# Mutating a minibinder against a DUF1569 protein

The target was the DUF1569 domain-containing protein from Neorhodopirellula lusitana.

Target sequence: MTRRKLNFDSLDEVIQEAQRLLASGYTRNGNWSLGQACRHMRLTIEANMDGYPWWMSITAPVRPLLRWLVLPKLLRGDSPAGLMTAGMFVPPDDMNDAEEIALLAEAVARFKGYQGRLYPHPGFGRLSHSEFERFHAMHAAHHLGFLA

Starting binder: GLFGDFDLDDPVDEREFIATLIGLAVLAEALRRYPDDPDAARAAFARLFFLFFAGEDAELTDLPPESRARIRRYRERLHAALLDAIDRFHRRRQ

The predicted pose of the binder on its target:
């Protein structure tokens, strides 16, 4: 499946690209519609602020190895997208694209102004706010890349 | 094999290695919770394994379909092997 190589310098650019795809129309080169991609990205950003299900903490004993594997790639700007996906992050079918873009924009605005502690990621642990912002932008670039 | 030669620069091997680490963590939790009840341990393992991997086949990836199929087959073999490990653990405790 062909994926565009997108590069976002900020989460605002993620919203701009989603809005462009809605306005121009798009083709799906992957499994998800625009609304589904936006929902997936939103749920991931929200969990970073609001917390993960308790069972995702089971990875704690192997997290140093997961972090060792993933973190160097993250720091180079290589998204670790396509690791395991917990069922709660899988978007439902039949999403409204415009509605999901608006909800994602709200989550992005909330994240940009967020002053609390961000929860450690179950796969690679603690990062700074700026490092997580970069991660979320790369994660969005991966998923929006399947839409053209 | 399951724990064999992983080239961690290869995205398929990377995903299989990560799946192995997660599977081992799930196995350890199932055995910790049910050290004397093999049916309960198997059920807990199956549920937790599913929760971690339920969305992987639905998640978009830039890997070819053949590579995605290899990862899926690896997860199936891993699931079966770790269930067998649960049975071996309980036999050794008897």
């Amino acid at each position: 499946m062909t994926r565009r190589k997108l590069n976002f310098d900020s989460l605002d650019e993620v919203i701009q690209e989603a809005q462009r795809l809605l306005a121009s129309g798009y083709t799906r080169n992957g499994n998800w519609s625009l609304g589904q991609a936006c929902r997936h990205m939103r749920l991931t950003i929200e969990a970073n602020m609001d917390g993960y299900p308790w069972w995702m903490s089971i990875t704690a004993p192997v997290r140093p190895l997961l972090r060792w594997l993933v973190l160097p790639k993250l720091l180079r700007g290589d998204s670790p997208a396509g690791l395991m996906t917990a069922g709660m992050f899988v978007p439902p079918d039949d999403m409204n694209d415009a509605e999901e873009i608006a909800l994602l924009a709200e989550a992005v605005a909330r994240f940009k102004g967020y002053q609390g502690r961000l929860y450690p990621h179950p796969g690679f642990g603690r990062l700074s706010h700026s490092e997580f912002e970069r991660f979320h932008a790369m994660h969005a670039a991966h998923h929006l890349g399947f839409l053209a | 094999g399951l724990f064999g030669d992983f080239d961690l620069d290869d995205p398929v091997d990377e995903r299989e290695f990560i799946a192995t680490l997660i599977g081992l963590a799930v196995l350890a939790e199932a055995l910790r919770r049910y050290p004397d009840d093999p049916d309960a341990a198997r059920a807990a393992f199956a549920r937790l394994f599913f929760l971690f991997f339920a969305g992987e086949d639905a998640e978009l990836t830039d890997l070819p379909p053949e590579s995605r199929a290899r990862i899926r087959r690896y997860r199936e073999r891993l699931h079966a092997a770790l269930l067998d490990a649960i049975d071996r653990f309980h036999r050794r405790r008897q």

Nothing here was measured: all structures and outcomes came from computational prediction.

## 1. V26A, L51R, A58S

In the starting binder, the first template, V26 grazed target I58, L51 lay against target W55, and the A58 backbone hydrogen-bonded to target W32. The three mutations were predicted to diminish binding sharply. No reliable pose emerged; placing a charge where leucine had covered a tryptophan was one possible cause.

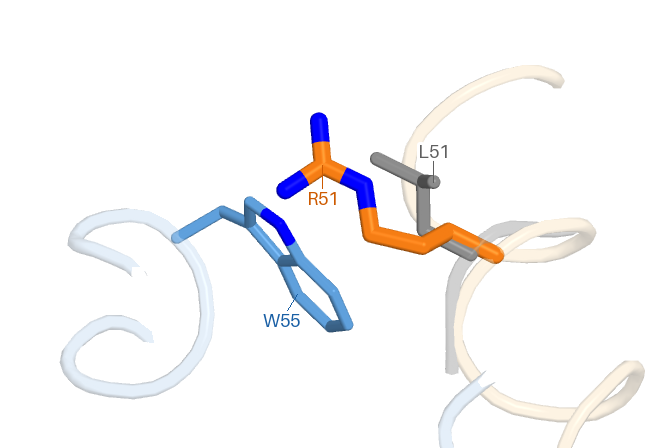
Binder mutation L51R overlaid on the template's pose beside target W55, with the old side chain gray, the new one orange and target residues blue. Dashes in these pictures mark polar contacts in a single prediction; the text goes by what most predictions agree on, which may be fewer bonds.

## 2. R33W, L51F

Binder R33 only brushed target W54, while L51 rested on target W55. This mutant scored far below the template and could not be placed with confidence. Two new aromatic rings may have crowded the target's tryptophans, though neither mutation was tested alone.

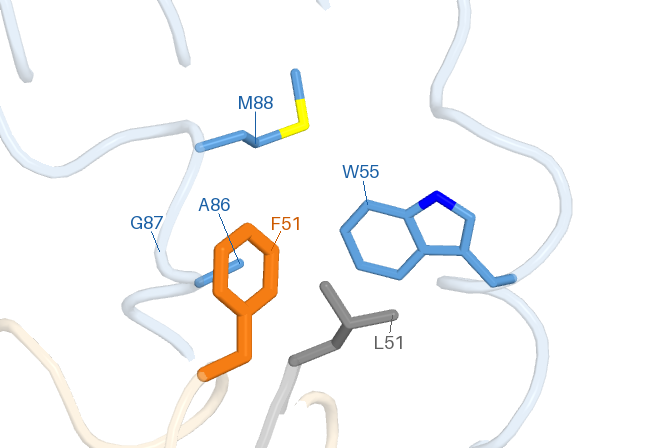
L51F near target W55, A86, G87 and M88.

## 3. D39E

D39, in the binder's second helix, had no lasting contact with the target. Its mutation was predicted to be neutral, and the template was kept. E39 also stayed clear of the target, as might be expected of a small, charge-preserving change outside the interface.

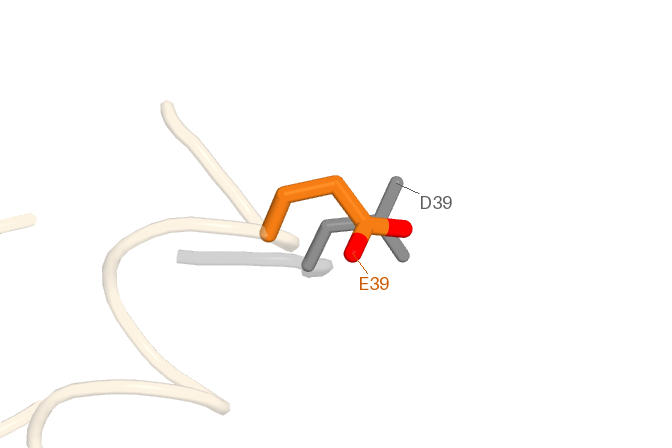
D39E, with no target residue close enough to draw.

## 4. A25S, F53L

Binder A25 sat against target I58 and V62, and F53 against target M84. The modelled interaction got much weaker. S25 touched target I58 and T59, while L53 lost hold of M84. Either a hydroxyl in a greasy site or the missing ring could have been responsible.

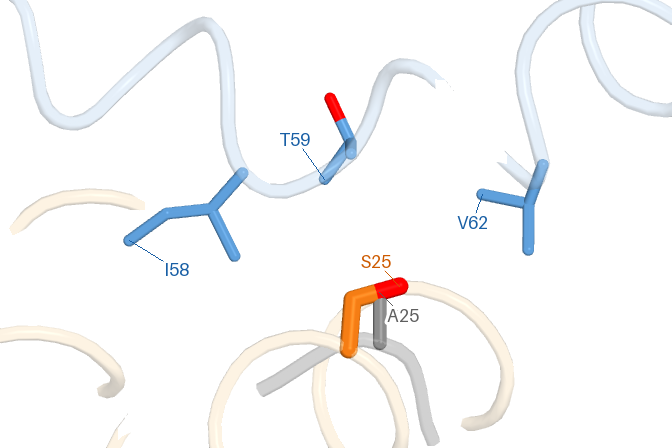
A25S among target I58, T59 and V62.

## 5. L8Y, I22W, E29W

Binder loop residue L8 packed against target W68 and L69, its backbone hydrogen-bonding to K73. In the first helix, I22 met target M84 and E29 met target I58. Predicted affinity was lower for this mutant.

Y8 kept L69 and the hydrogen bond but lost W68. W22 lay on target W55, I58 and T59, and W29 on W54 and I58. Binder F52 lost its contact with I58, suggesting that the added bulk disturbed existing packing.

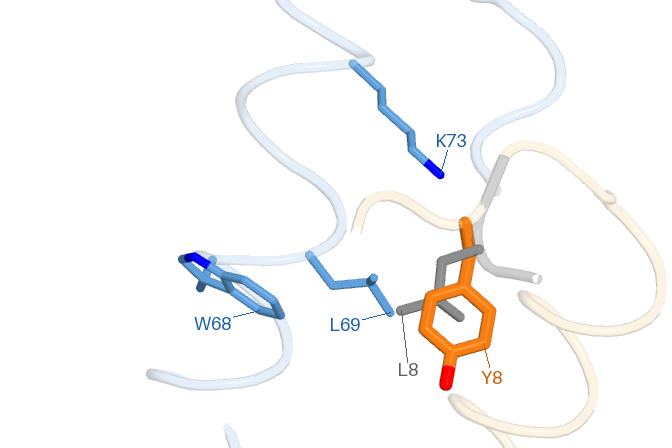
L8Y beside target W68, L69 and K73.

## 6. L8Q, E29G, F52L

Binder L8 covered target W68 and L69, E29 touched I58, and F52 nestled among W55, M56, I58, T59 and M84. Together the mutations were predicted to be strongly deleterious, leaving no trustworthy pose. All three removed nonpolar surface, and glycine may also have loosened the first helix.

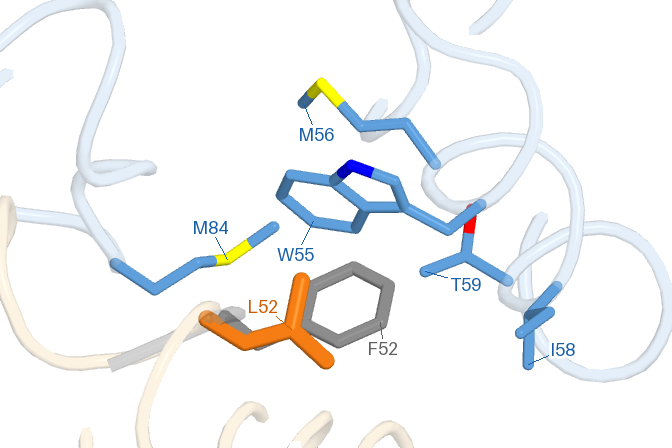
F52L overlaid on the template's pose, with target W55, M56, I58, T59 and M84.

## 7. E14W, I18M, F52H

Binder E14 touched target L69 and formed a salt bridge with K73, I18 lay on L66 and L69, and F52 filled its site between W55 and M84. The mutant scored below the template.

W14 packed against target L69, V70 and K73 without the salt bridge, and M18 met L66 and L83. H52 retained only W55, adding a hydrogen bond to its backbone. The lost charge pair and the smaller, more polar ring were both plausible costs.

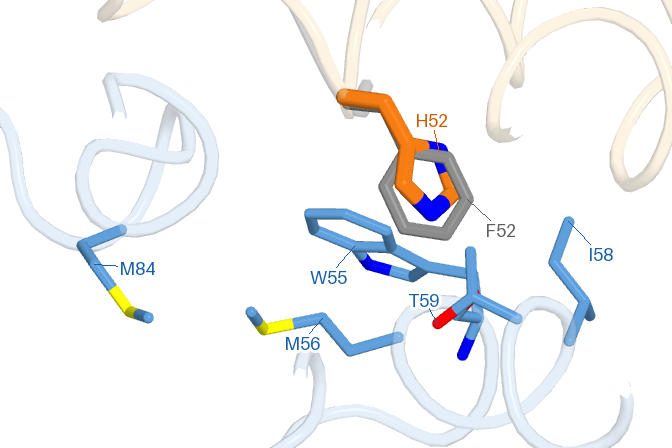
F52H with target W55, M56, I58, T59 and M84.

## 8. I18E, F52Y, D62L

Binder I18 and F52 occupied largely hydrophobic sites, around target L66 and W55 respectively, and D62 paired with target R3. Predicted affinity was far lower, and no dependable pose was found. The mutations put a charge and a hydroxyl against nonpolar surface and removed a salt bridge, any of which might have hurt.

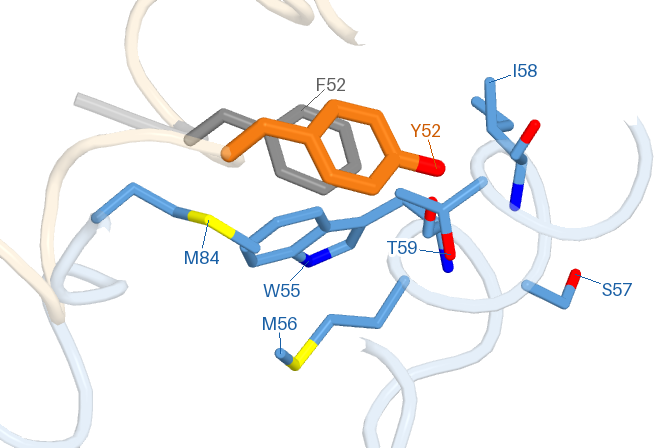
F52Y overlaid on the template's pose, with target W55, M56, S57, I58, T59 and M84.

## 9. E29W

Binder E29 leaned on target I58. Tryptophan alone at this position was predicted to boost binding, and the mutant became the template.

W29 reached target W54 as well as I58, and binder L48 gained contact with W55. An indole probably suited this exposed hydrophobic patch better than a carboxylate. That suggested mutant 5 had suffered from L8Y, I22W or their combination with W29.

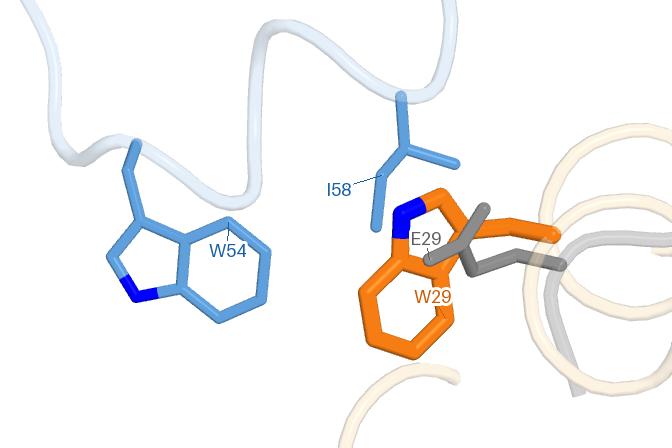
E29W beside target W54 and I58.

## 10. L21T, L60N

In the new template, binder L21 contacted target V62, L65 and L66, while loop residue L60 had no consistent partner. The modelled interaction got stronger, and both mutations were carried forward.

T21 kept V62 and L66. N60 hydrogen-bonded to the backbone of target N31 and W32, to H143 and, through its own backbone, to H142; it also packed against W32, H143 and F146. An amide can both donate and accept hydrogen bonds, so it may have anchored the loop, although its effect was not separated from that of L21T.

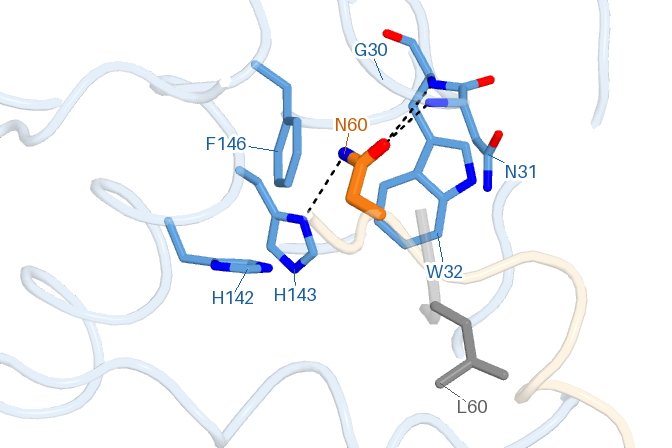
L60N, with the old binder overlaid on the new pose, near target G30, N31, W32, H142, H143 and F146.

## 11. E59D

Binder E59 rested on target T85 and hydrogen-bonded to its backbone, while its own backbone bonded to target N31. The mutant scored level with the template and was not adopted. D59 preserved the N31 bond and still packed against and bonded to T85, so the shorter acid apparently did much the same job.

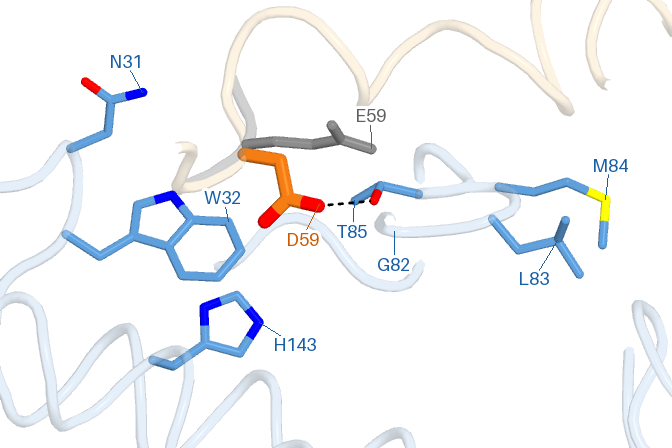
E59D with target N31, W32, G82, L83, M84, T85 and H143.

## 12. T21V, E59N

Binder T21 touched target V62 and L66, and E59 linked target N31 and T85. The pair of mutations was predicted to diminish binding.

V21 traded L66 for L65. N59 bonded to target G82 and T85 but not N31, and binder A58 and N60 lost hydrogen bonds to W32 and N31, respectively. Disruption of this loop network was a likely reason, though T21V may have contributed.

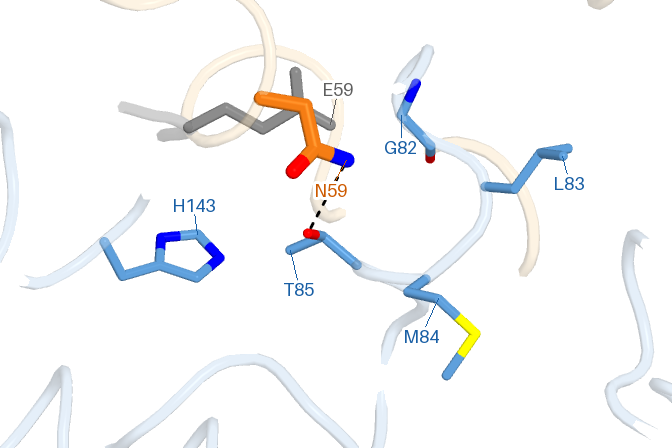
E59N, with the old binder overlaid on the new pose, near target G82, L83, M84, T85 and H143.

## 13. E14D, R15E, A58G

Binder E14 touched target L69 and paired with K73, and R15 skimmed L83. A58 contacted target V90 and made backbone hydrogen bonds to N31 and W32. Predicted affinity was lower than the template's.

The pose shifted. D14 kept the salt bridge and bonded to target S79, E15 hardly met P80 and L83, and G58 lost its hold. Binder I18 slid from target L66 and L69 to V70. Glycine's flexibility or the charge reversal may have unsettled the fit.

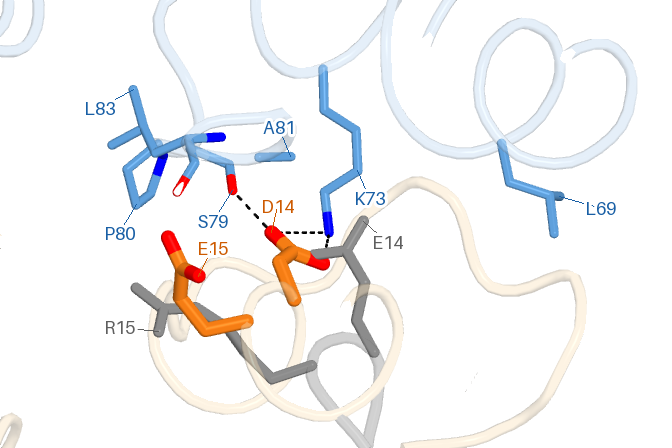
E14D and R15E near target L69, K73, S79, P80, A81 and L83.

## 14. T21A, I22M, L48Y

Binder T21 lay on target V62 and L66, I22 scarcely reached T59 and L66, and L48 packed against W54, W55 and I58. The combination was predicted to be beneficial and became the template.

A21 touched only V62, M22 settled onto T59 and V62, and Y48 kept the leucine's partners. A small residue beside a flexible methionine may have let the helix seat better, while tyrosine offered the tryptophans a broader face. No mutation could be credited individually.

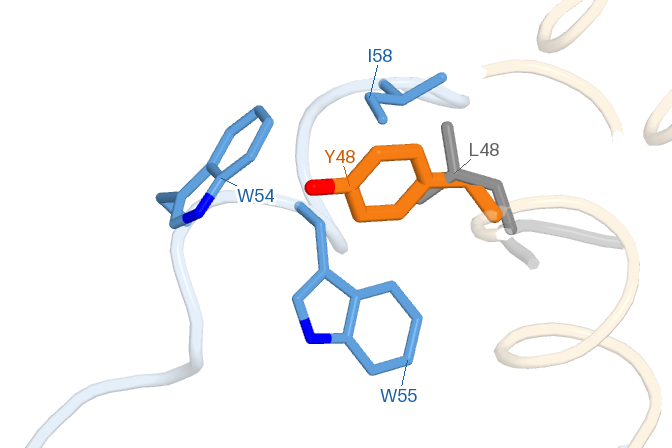
L48Y against target W54, W55 and I58.

## 15. P11F, A25E, L51H

Binder P11 lay at the fringe of target A81, A25 sat on T59, and L51 on W55. This mutant scored far below the template, which was retained. Without a credible pose the cause was uncertain, but glutamate may have been too large and charged for the alanine's site.

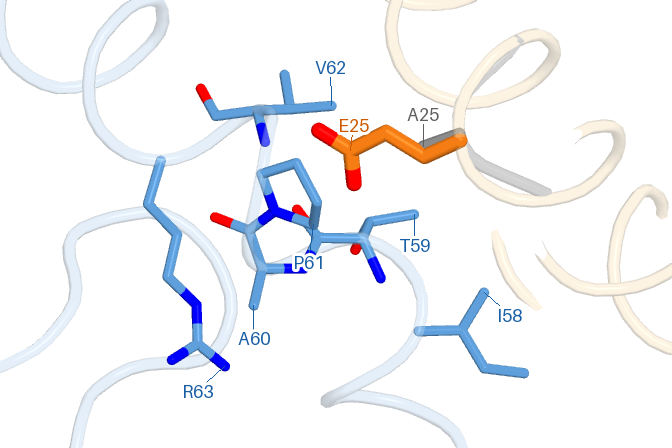
A25E overlaid on the template's pose, with target I58, T59, A60, P61, V62 and R63.

## The final design and what the target favored

Mutant 14 was the best overall. It carried L21A, I22M, E29W, L48Y and L60N, had a confidently modelled interface, and scored far above the starting binder.

Final binder: GLFGDFDLDDPVDEREFIATAMGLAVLAWALRRYPDDPDAARAAFARYFFLFFAGEDAENTDLPPESRARIRRYRERLHAALLDAIDRFHRRRQ

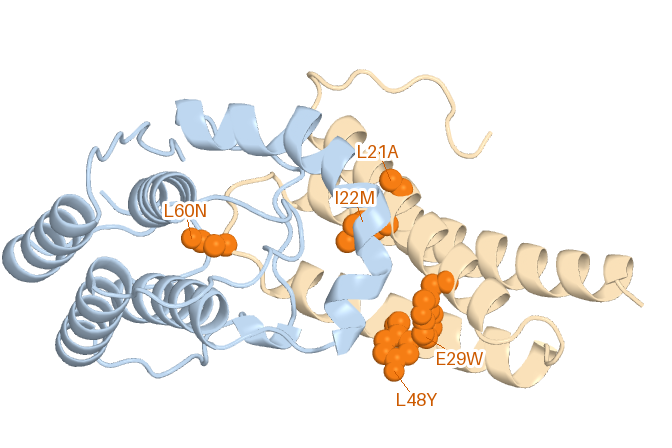
The final complex, with the target pale blue, the binder pale orange and side chains that differ from the start as orange spheres.

The predictions favored broad hydrophobic coverage of target W54, W55, I58 and T59, supplied by aromatics at binder positions 29, 48 and 52 and leucine at 51. Only W29 improved the prediction in isolation. Binder L8, F17, I18, A21 and M22 extended this coverage along the target's helical surface from T59 to V70, with alanine also at 25 and F53 on target M84.

Polar groups were favored at the edges: binder E14 against target K73, either acid at 59 beside target T85, and N60 bonding to target N31, W32 and H143.

The predictions argued against replacing binder L51 or F52, putting polar residues at 18 or 25, and exchanging L8, E14 or A58, although each of these changes was tested only alongside other mutations.